Designing a minibinder against fatty acid binding protein 3

Our target is fatty acid binding protein 3, which carries fatty acids inside cells. The site we are looking at is a largely hydrophobic helical stretch and a neighbouring loop.

Here is the target: MLTGTAMAGIAVMPGGGEKGERGLGVRRIQSSLSAAGDPRPFGLQALKSKETQRDGSRFPHPSPAQPSPAQPVRLARDHPAGIMVEAFAGTWKMVDSKNFDDYMKAIGVGFATRQVANMTKPTTIIEVSGDTVTIKTHSTFKNTEISFKLGVEFDETTADDRKVKSTVTLDGGKLVHVQKWDGQETTLVRELQGSKLILTLTLGNVVSTRTYEREAA

And here is the starting binder, a helical protein of 71 residues: QNEENPTEEELDEWVDSIIAFLEKQKDDPEILKKLGEYMLGNKVFQKHKDFFMKKFKEKGVPEEKRALFEQ

Predicted structure:
């Protein structure tokens, strides 16, 4: 009787509705960055100078919503030892799940839907194209897909039918997805450990850990 | 724990979810095997096994598929 509760929502929590930034990009031009206060140590002569530069609209107001994170800010974040968001790309199949039933209870998922979700091992496909990350979750009951830019908030309807505001960032090598709805907040953190992707779901004191392995290519 | 005794309505919802799952899988043997393993290892299912098996039969689940839950 409950709409779709028994049919949807299954495995989606971990992958359902994921995901969105960082972008800074720093080294360039110049702009310069040289606010470093010490303009010369390294020949900053030319650049320097003038200001500001450049470009079109004379009005560079780097408001929060920075317009062009289009570039590979990944270049600025791509330190030799750092994790780029592209490292998450791939097809990932769930191989373990701990405490997921309690997490689903905490976010309000009903009994029958939780049983179906507990018996399903979803596949998560992560794709990165330019500055857009797409996360798809495929399961026998429902497929979901989100596309986002890191650091840019977006609207998401989760597989369990919550309408949330989501933001995804790359923080310390981890892909951090925060969902907010009705005064509540849950965090879905993805981390690469060897050949595994570890998804940690947190709401308050309730923590679930779901482990995926990359499917052989 | 709190949901070791679901109501009959909750059990009926679970039955219907399992039947819908079986209808969508088109007899994929690996998925059916995993469903069987999950249900046979589930304490709530085992506690109410007679209820489930009766409901599956009443709702027309073929004997071959009901066998997934026999052990």

Its first two helices face the site, which runs from the target's Phe111 to Met119 and across to Thr140 and Phe141 in the loop. Every structure and outcome here is computed, not measured in a lab.

We begin with Glu10Pro + Lys24Glu, both in the first helix. Glu10 rests on the target's Phe111, while Lys24 has no lasting contact. Relative to the start, the pair is predicted to strongly disfavor complex formation. No reliable pose emerges, perhaps because proline, lacking a backbone amide hydrogen, disrupts the helix. We keep the starting design.

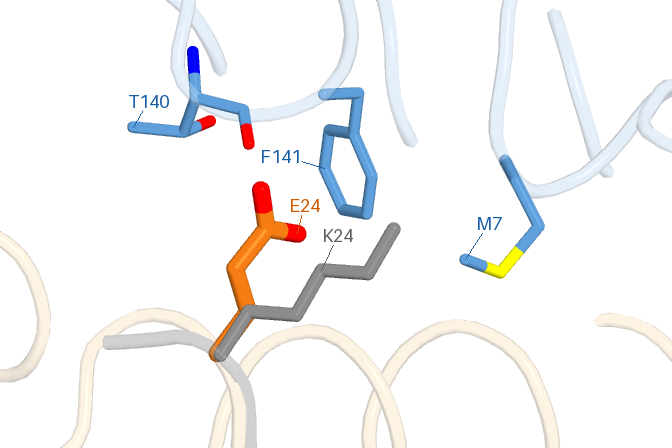
Lys24Glu is overlaid on the earlier pose near target Met7, Thr140 and Phe141, with the old side chain gray, the new one orange and target residues blue. In every panel, a dashed line is a polar contact in that particular model; the text follows the consensus of the predictions, so the two can differ.

The next mutant is Glu9Ala + Glu13Asp + Ser17Leu, in the same helix. Glu9 has no stable partner, Glu13 grazes target Leu2 and Ala112, and Ser17 grazes target Ala112 and Val116. With these in place, the binder is expected to bind better. The pose shifts, Leu17 packs against target Met13, Ala112 and Val116, and the binder's Val44 reaches target Phe111. Ala9 and Asp13 add no contacts, so leucine covering a hydrophobic patch is the likeliest reason, though it is not tested alone. All three edits go forward.

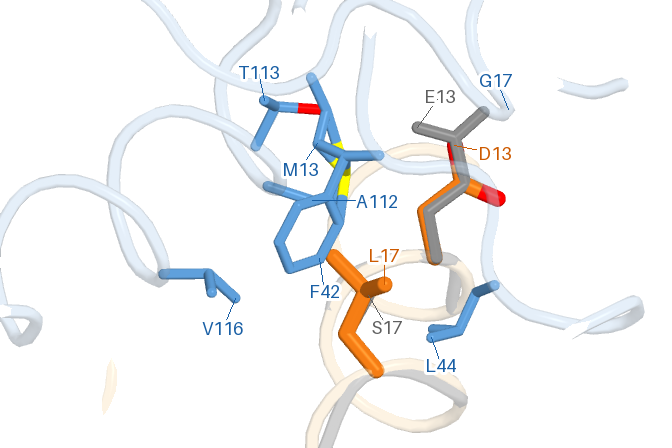
Ser17Leu and Glu13Asp are shown with target Met13, Ala112, Thr113 and Val116.

Now consider Glu10His + Asp13Asn + Lys24Pro. Glu10 lies on target Phe111, Asp13 brushes target Ala112, and Lys24 now hydrogen-bonds to the backbone of target Thr140. Once these are in the sequence, predicted affinity is far lower, and we drop them. There is no dependable pose to inspect, but a proline in the first helix is again a suspect.

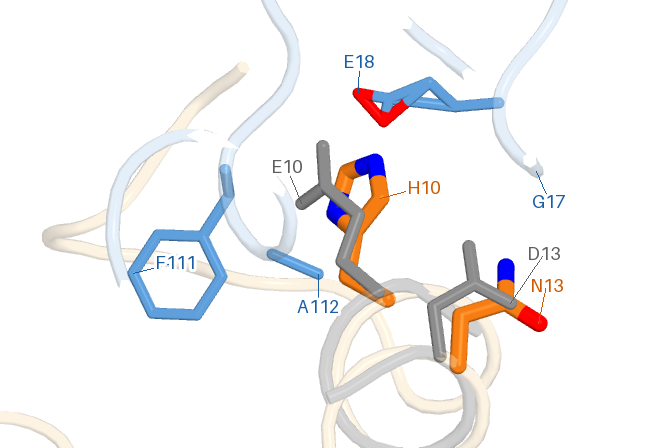
Glu10His and Asp13Asn are overlaid on the earlier pose near target Phe111 and Ala112.

Glu3Asp + Ala20Glu changes the opening loop and first helix, at residues that currently have no steady hold on the target. Relative to the best design so far, it makes a better binder in the prediction. In a shifted pose, Asp3 forms salt bridges with target Lys105 and Arg114 and touches Phe111, despite the like charge of target Asp101 nearby. Glu20 meets target Met7, Ala8 and Phe141, and hydrogen-bonds to the Ala8 backbone. These gains may outweigh the loss of hydrogen bonds from binder Tyr38 and Asn42 to target Gln115, and of the binder's Val44 contact. We keep both edits.

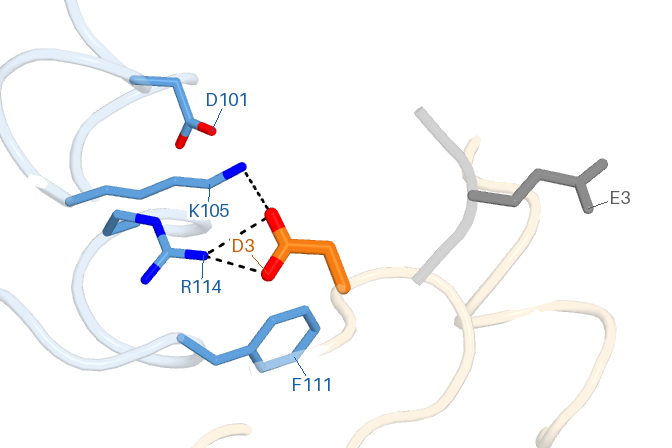
Glu3Asp is shown with target Asp101, Lys105, Phe111 and Arg114.

Asp16Gln + Glu23Arg replaces two first-helix acids that have no regular target partner. In the model, it seems to leave complex formation about the same. The pose moves, but neither new side chain engages, which suggests these positions matter little to the interface. Neither edit is retained.

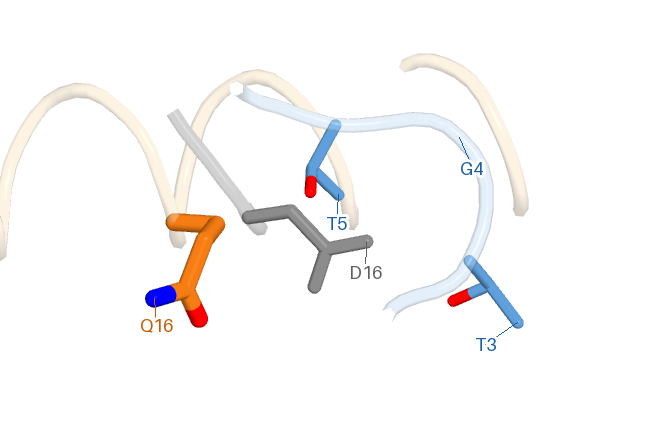
Asp16Gln is shown with target Thr3, Gly4 and Thr5.

Next comes Gln25His + Lys34Gln. Gln25 just reaches target Thr140, while Lys34, in the second helix, has no persistent contact. With the pair in place, modelled binding improves. The binder resettles, and His25 both packs against Thr140 and hydrogen-bonds to its backbone, while Gln34 stays unengaged. A flat, polar ring plausibly suits a loop with an accessible backbone, although we cannot separate the edits. Both carry forward.

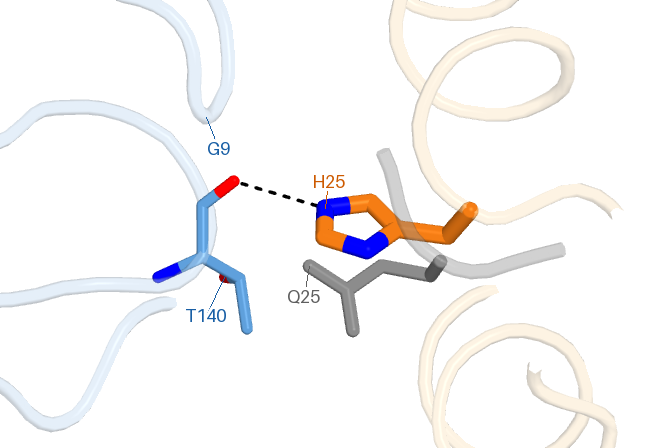
Gln25His is shown with target Gly9 and Thr140.

Take Leu17Trp + Phe21Val. Leu17 sits against target Met7, Ala112 and Val116, and Phe21 against target Met119 and Thr140. Once these edits are in, computed affinity is much lower. Trp17 now meets target Ile10, Val116 and Phe141, Val21 reaches only Phe141, and binder His25 loses its grip on Thr140. Moving bulk one turn along the helix may unseat it. We set this mutant aside.

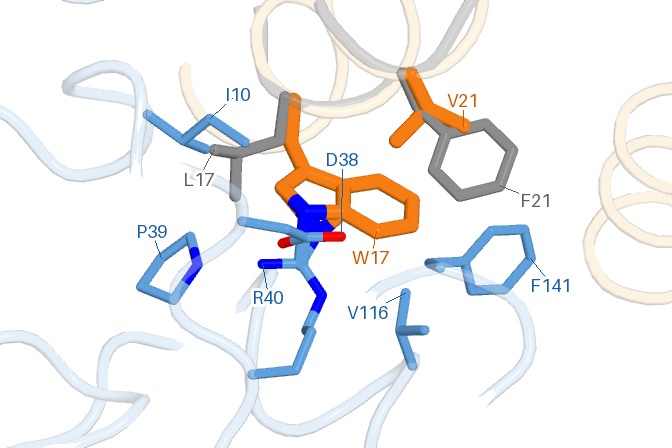
Leu17Trp and Phe21Val are shown with target Ile10, Val116 and Phe141.

In Trp14Gln + Phe21Leu + Lys24Asn, the original tryptophan covers target Phe111, Ala112 and Gln115, the phenylalanine spans Met119 and Thr140, and the lysine skims Thr140. Against the best design so far, this makes a far poorer predicted binder, and it is discarded. Gln14 keeps the same neighbours, Leu21 moves to target Val116, and Asn24 disengages. The binder's His25 loses its hydrogen bond, although new packing appears on target Phe111 and Phe141. The smaller side chains probably bury less surface than the aromatic rings.

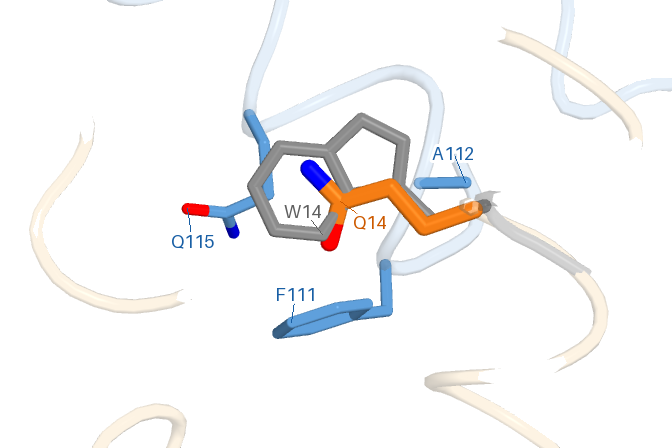
Trp14Gln is shown with target Phe111, Ala112 and Gln115.

Pro6Met + Trp14Val alters two residues that lean on target Phe111, one from the opening loop and one from the first helix. The pair is predicted to disfavor complex formation heavily, so we leave it behind. With no trustworthy pose, we can only infer that valine is too small to replace tryptophan, or that the loop needs proline's rigidity.

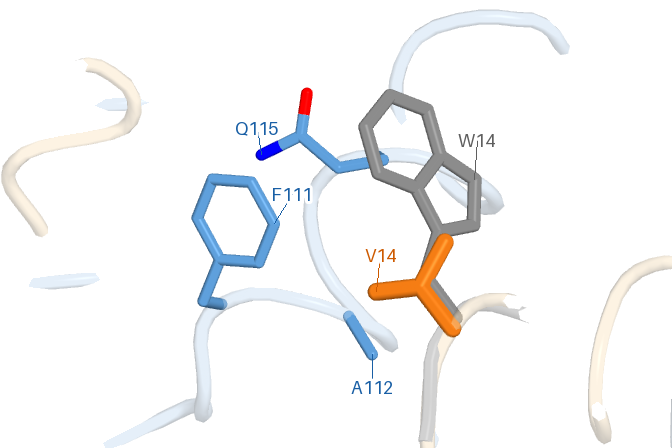
Trp14Val is overlaid on the earlier pose beside target Phe111, Ala112 and Gln115.

Now for Phe21Trp + Lys24Ala + His25Ser. All three old residues touch target Thr140, the lysine only lightly, and Phe21 also touches target Met119. With these in place, the binder is expected to bind worse. Trp21 spreads over target Val116, Met119, Thr120, Thr140 and Phe141, and Ala24 still grazes Thr140, but Ser25 lets go. Broader packing may not repay the lost histidine contact, or the larger ring may displace the helix. These edits are not kept.

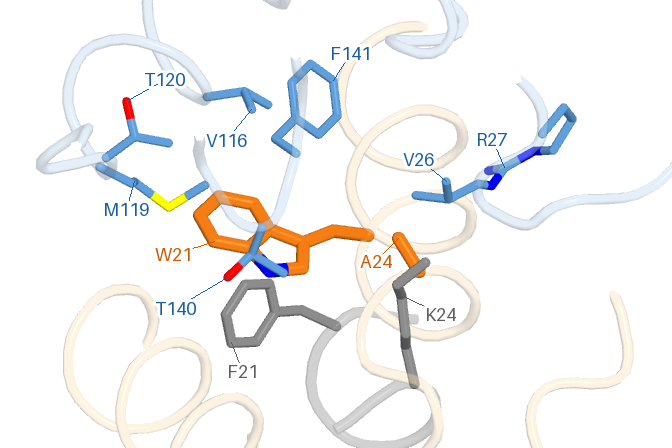
Phe21Trp and Lys24Ala are shown with target Val116, Met119, Thr120, Thr140 and Phe141.

Glu10Lys + Leu17Ile + Leu35Arg involves both contacting helices. Glu10 rests on target Phe111, Leu17 on target Met7, Ala112 and Val116, and Leu35 on target Met119. Once these are in, predicted affinity falls steeply, and we pass them over. The new residues keep similar partners, with Ile17 trading Met7 for target Phe141. However, binder Phe21 leaves Met119, and binder Tyr38 loses the hydrogen bond it has by now made to the backbone of target Gln115. Positive charges against hydrophobic side chains could be responsible, as could isoleucine's branching close to the backbone.

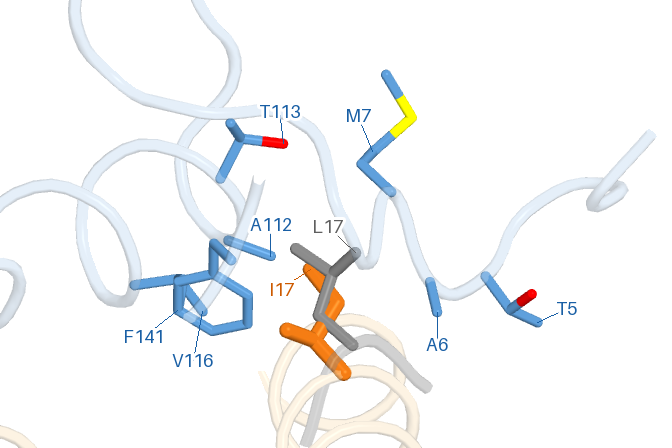
Leu17Ile is shown with target Met7, Ala112, Val116 and Phe141.

Asn2Ser + Glu37Asp + Phe52Met edits the opening loop, second helix and third helix, at residues without sustained target contact. Relative to the best design so far, it makes a better binder as modelled. The new residues do not engage either, but the pose adjusts and binder Val44 returns to target Phe111. The contacts do not really explain the gain, which may be indirect. We adopt all three.

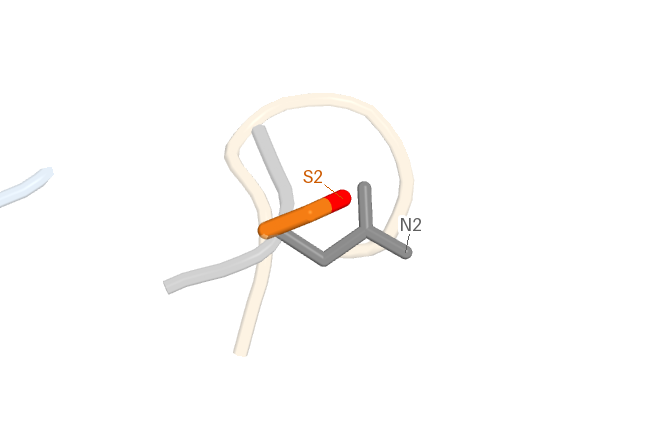
Asn2Ser is shown with no target residue near enough to draw.

Consider Glu10Trp + Phe21Leu + Leu22Lys. Glu10 contacts target Phe111, Phe21 contacts target Met119 and Thr140, and Leu22 has no settled target partner. In the prediction, the combination seems to disfavor complex formation greatly. Trp10 stays on Phe111 while binder Val44 comes off it, Leu21 slides to target Val116 and Phe141, and Lys22 remains unengaged. Losing the phenylalanine is one likely cost, and lysine might disturb the binder's own packing. Nothing is carried over.

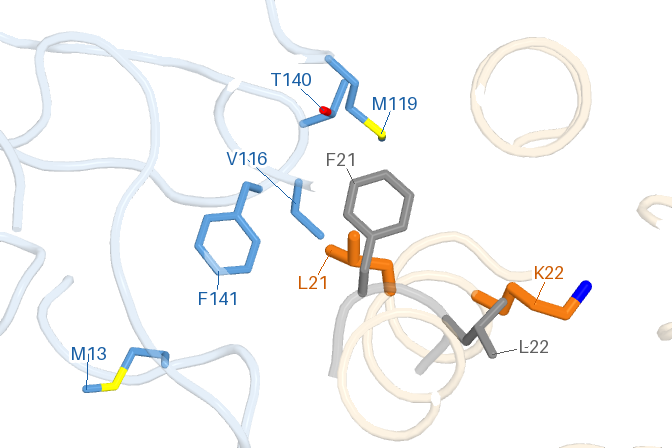
Phe21Leu and Leu22Lys are shown with target Val116, Met119, Thr140 and Phe141.

Ile19Leu + Glu20Arg changes neighbours in the first helix. Ile19 has no consistent contact, and Glu20 now only brushes target Ile10 and Met13. With these in place, the binder is expected to bind about equally well. Leu19 stays off the target and Arg20 just grazes target Met7, so the charge here probably matters little. We stay with the previous residues.

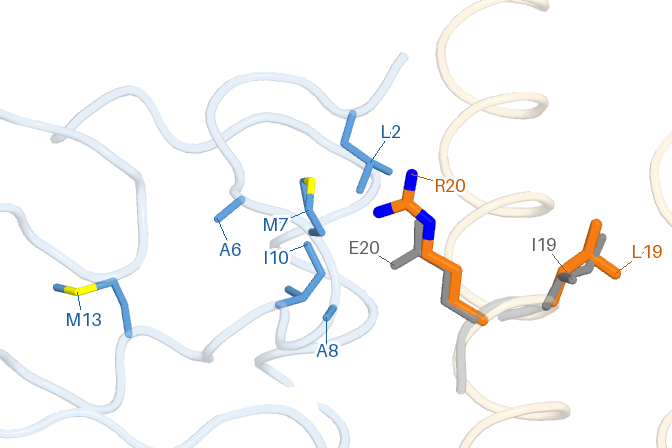
Glu20Arg and Ile19Leu are shown with target Met7, Ala8, Ile10 and Met13.

In Phe21Leu + Tyr38Ile + Ala67Lys, both original rings lie against target Met119. Phe21 also touches target Thr140, Tyr38 hydrogen-bonds to the backbone of target Gln115, and Ala67, in the fourth helix, has no steady contact. Once these are in, computed affinity is lower. Leu21 and Ile38 meet target Phe141, with Ile38 keeping Met119 but not the hydrogen bond, and Lys67 stays uninvolved. Binder Ile31 and Gln34 pick up the target loop, while binder His25 and Leu35 lose their contacts. The rearrangement apparently cannot replace what the rings provide, and we decline it.

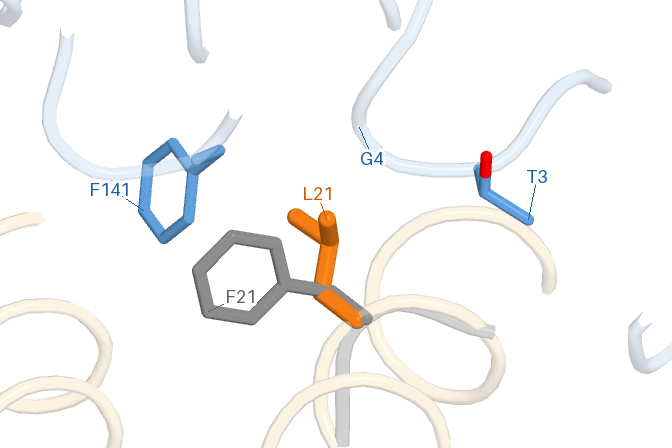
Phe21Leu is shown with target Thr3, Gly4 and Phe141.

The best design overall therefore carries Asn2Ser + Glu3Asp + Glu9Ala + Glu13Asp + Ser17Leu + Ala20Glu + Gln25His + Lys34Gln + Glu37Asp + Phe52Met. It is predicted to bind far better than the start, with a confidently modelled interface.

Its sequence is: QSDENPTEAELDDWVDLIIEFLEKHKDDPEILKQLGDYMLGNKVFQKHKDFMMKKFKEKGVPEEKRALFEQ

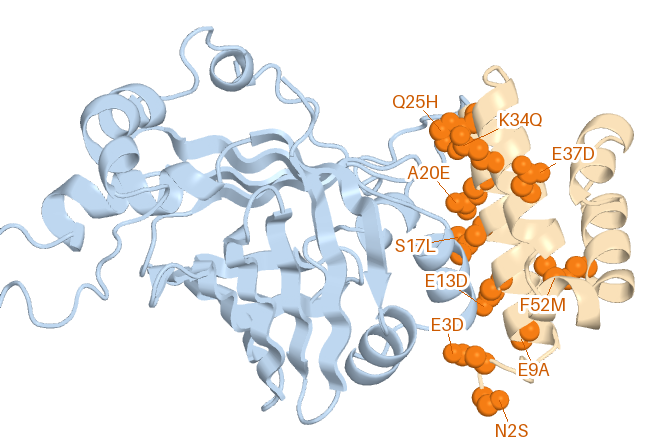
The final complex has the target in pale blue and the binder in pale orange, with side chains that differ from the start as orange spheres.

So what does this target want? The predictions favor a hydrophobic stripe along the binder's first helix: tryptophan at 14 over target Phe111, Ala112 and Gln115, leucine at 17 against target Ile10, Ala112 and Val116, and phenylalanine at 21 spanning target Met119 and Thr140. Around it, binder Pro6, Glu10 and Val44 gather on Phe111, while binder Leu35 and Tyr38 cover Met119. They also favor side chains that hydrogen-bond to the target's backbone, with binder Lys24 and His25 reaching the Thr140 loop and Tyr38 reaching Gln115. The salt bridges from binder Asp3 do not persist in the final interface.

The predictions argue against proline in the first helix, smaller residues at binder position 14, either smaller or larger ones at 21, and replacing Glu10 or putting a positive charge at 35. Each of those edits comes bundled with others, so the warnings are inferences. What the predictions consistently favor is keeping the binder's aromatic contacts intact and building around them.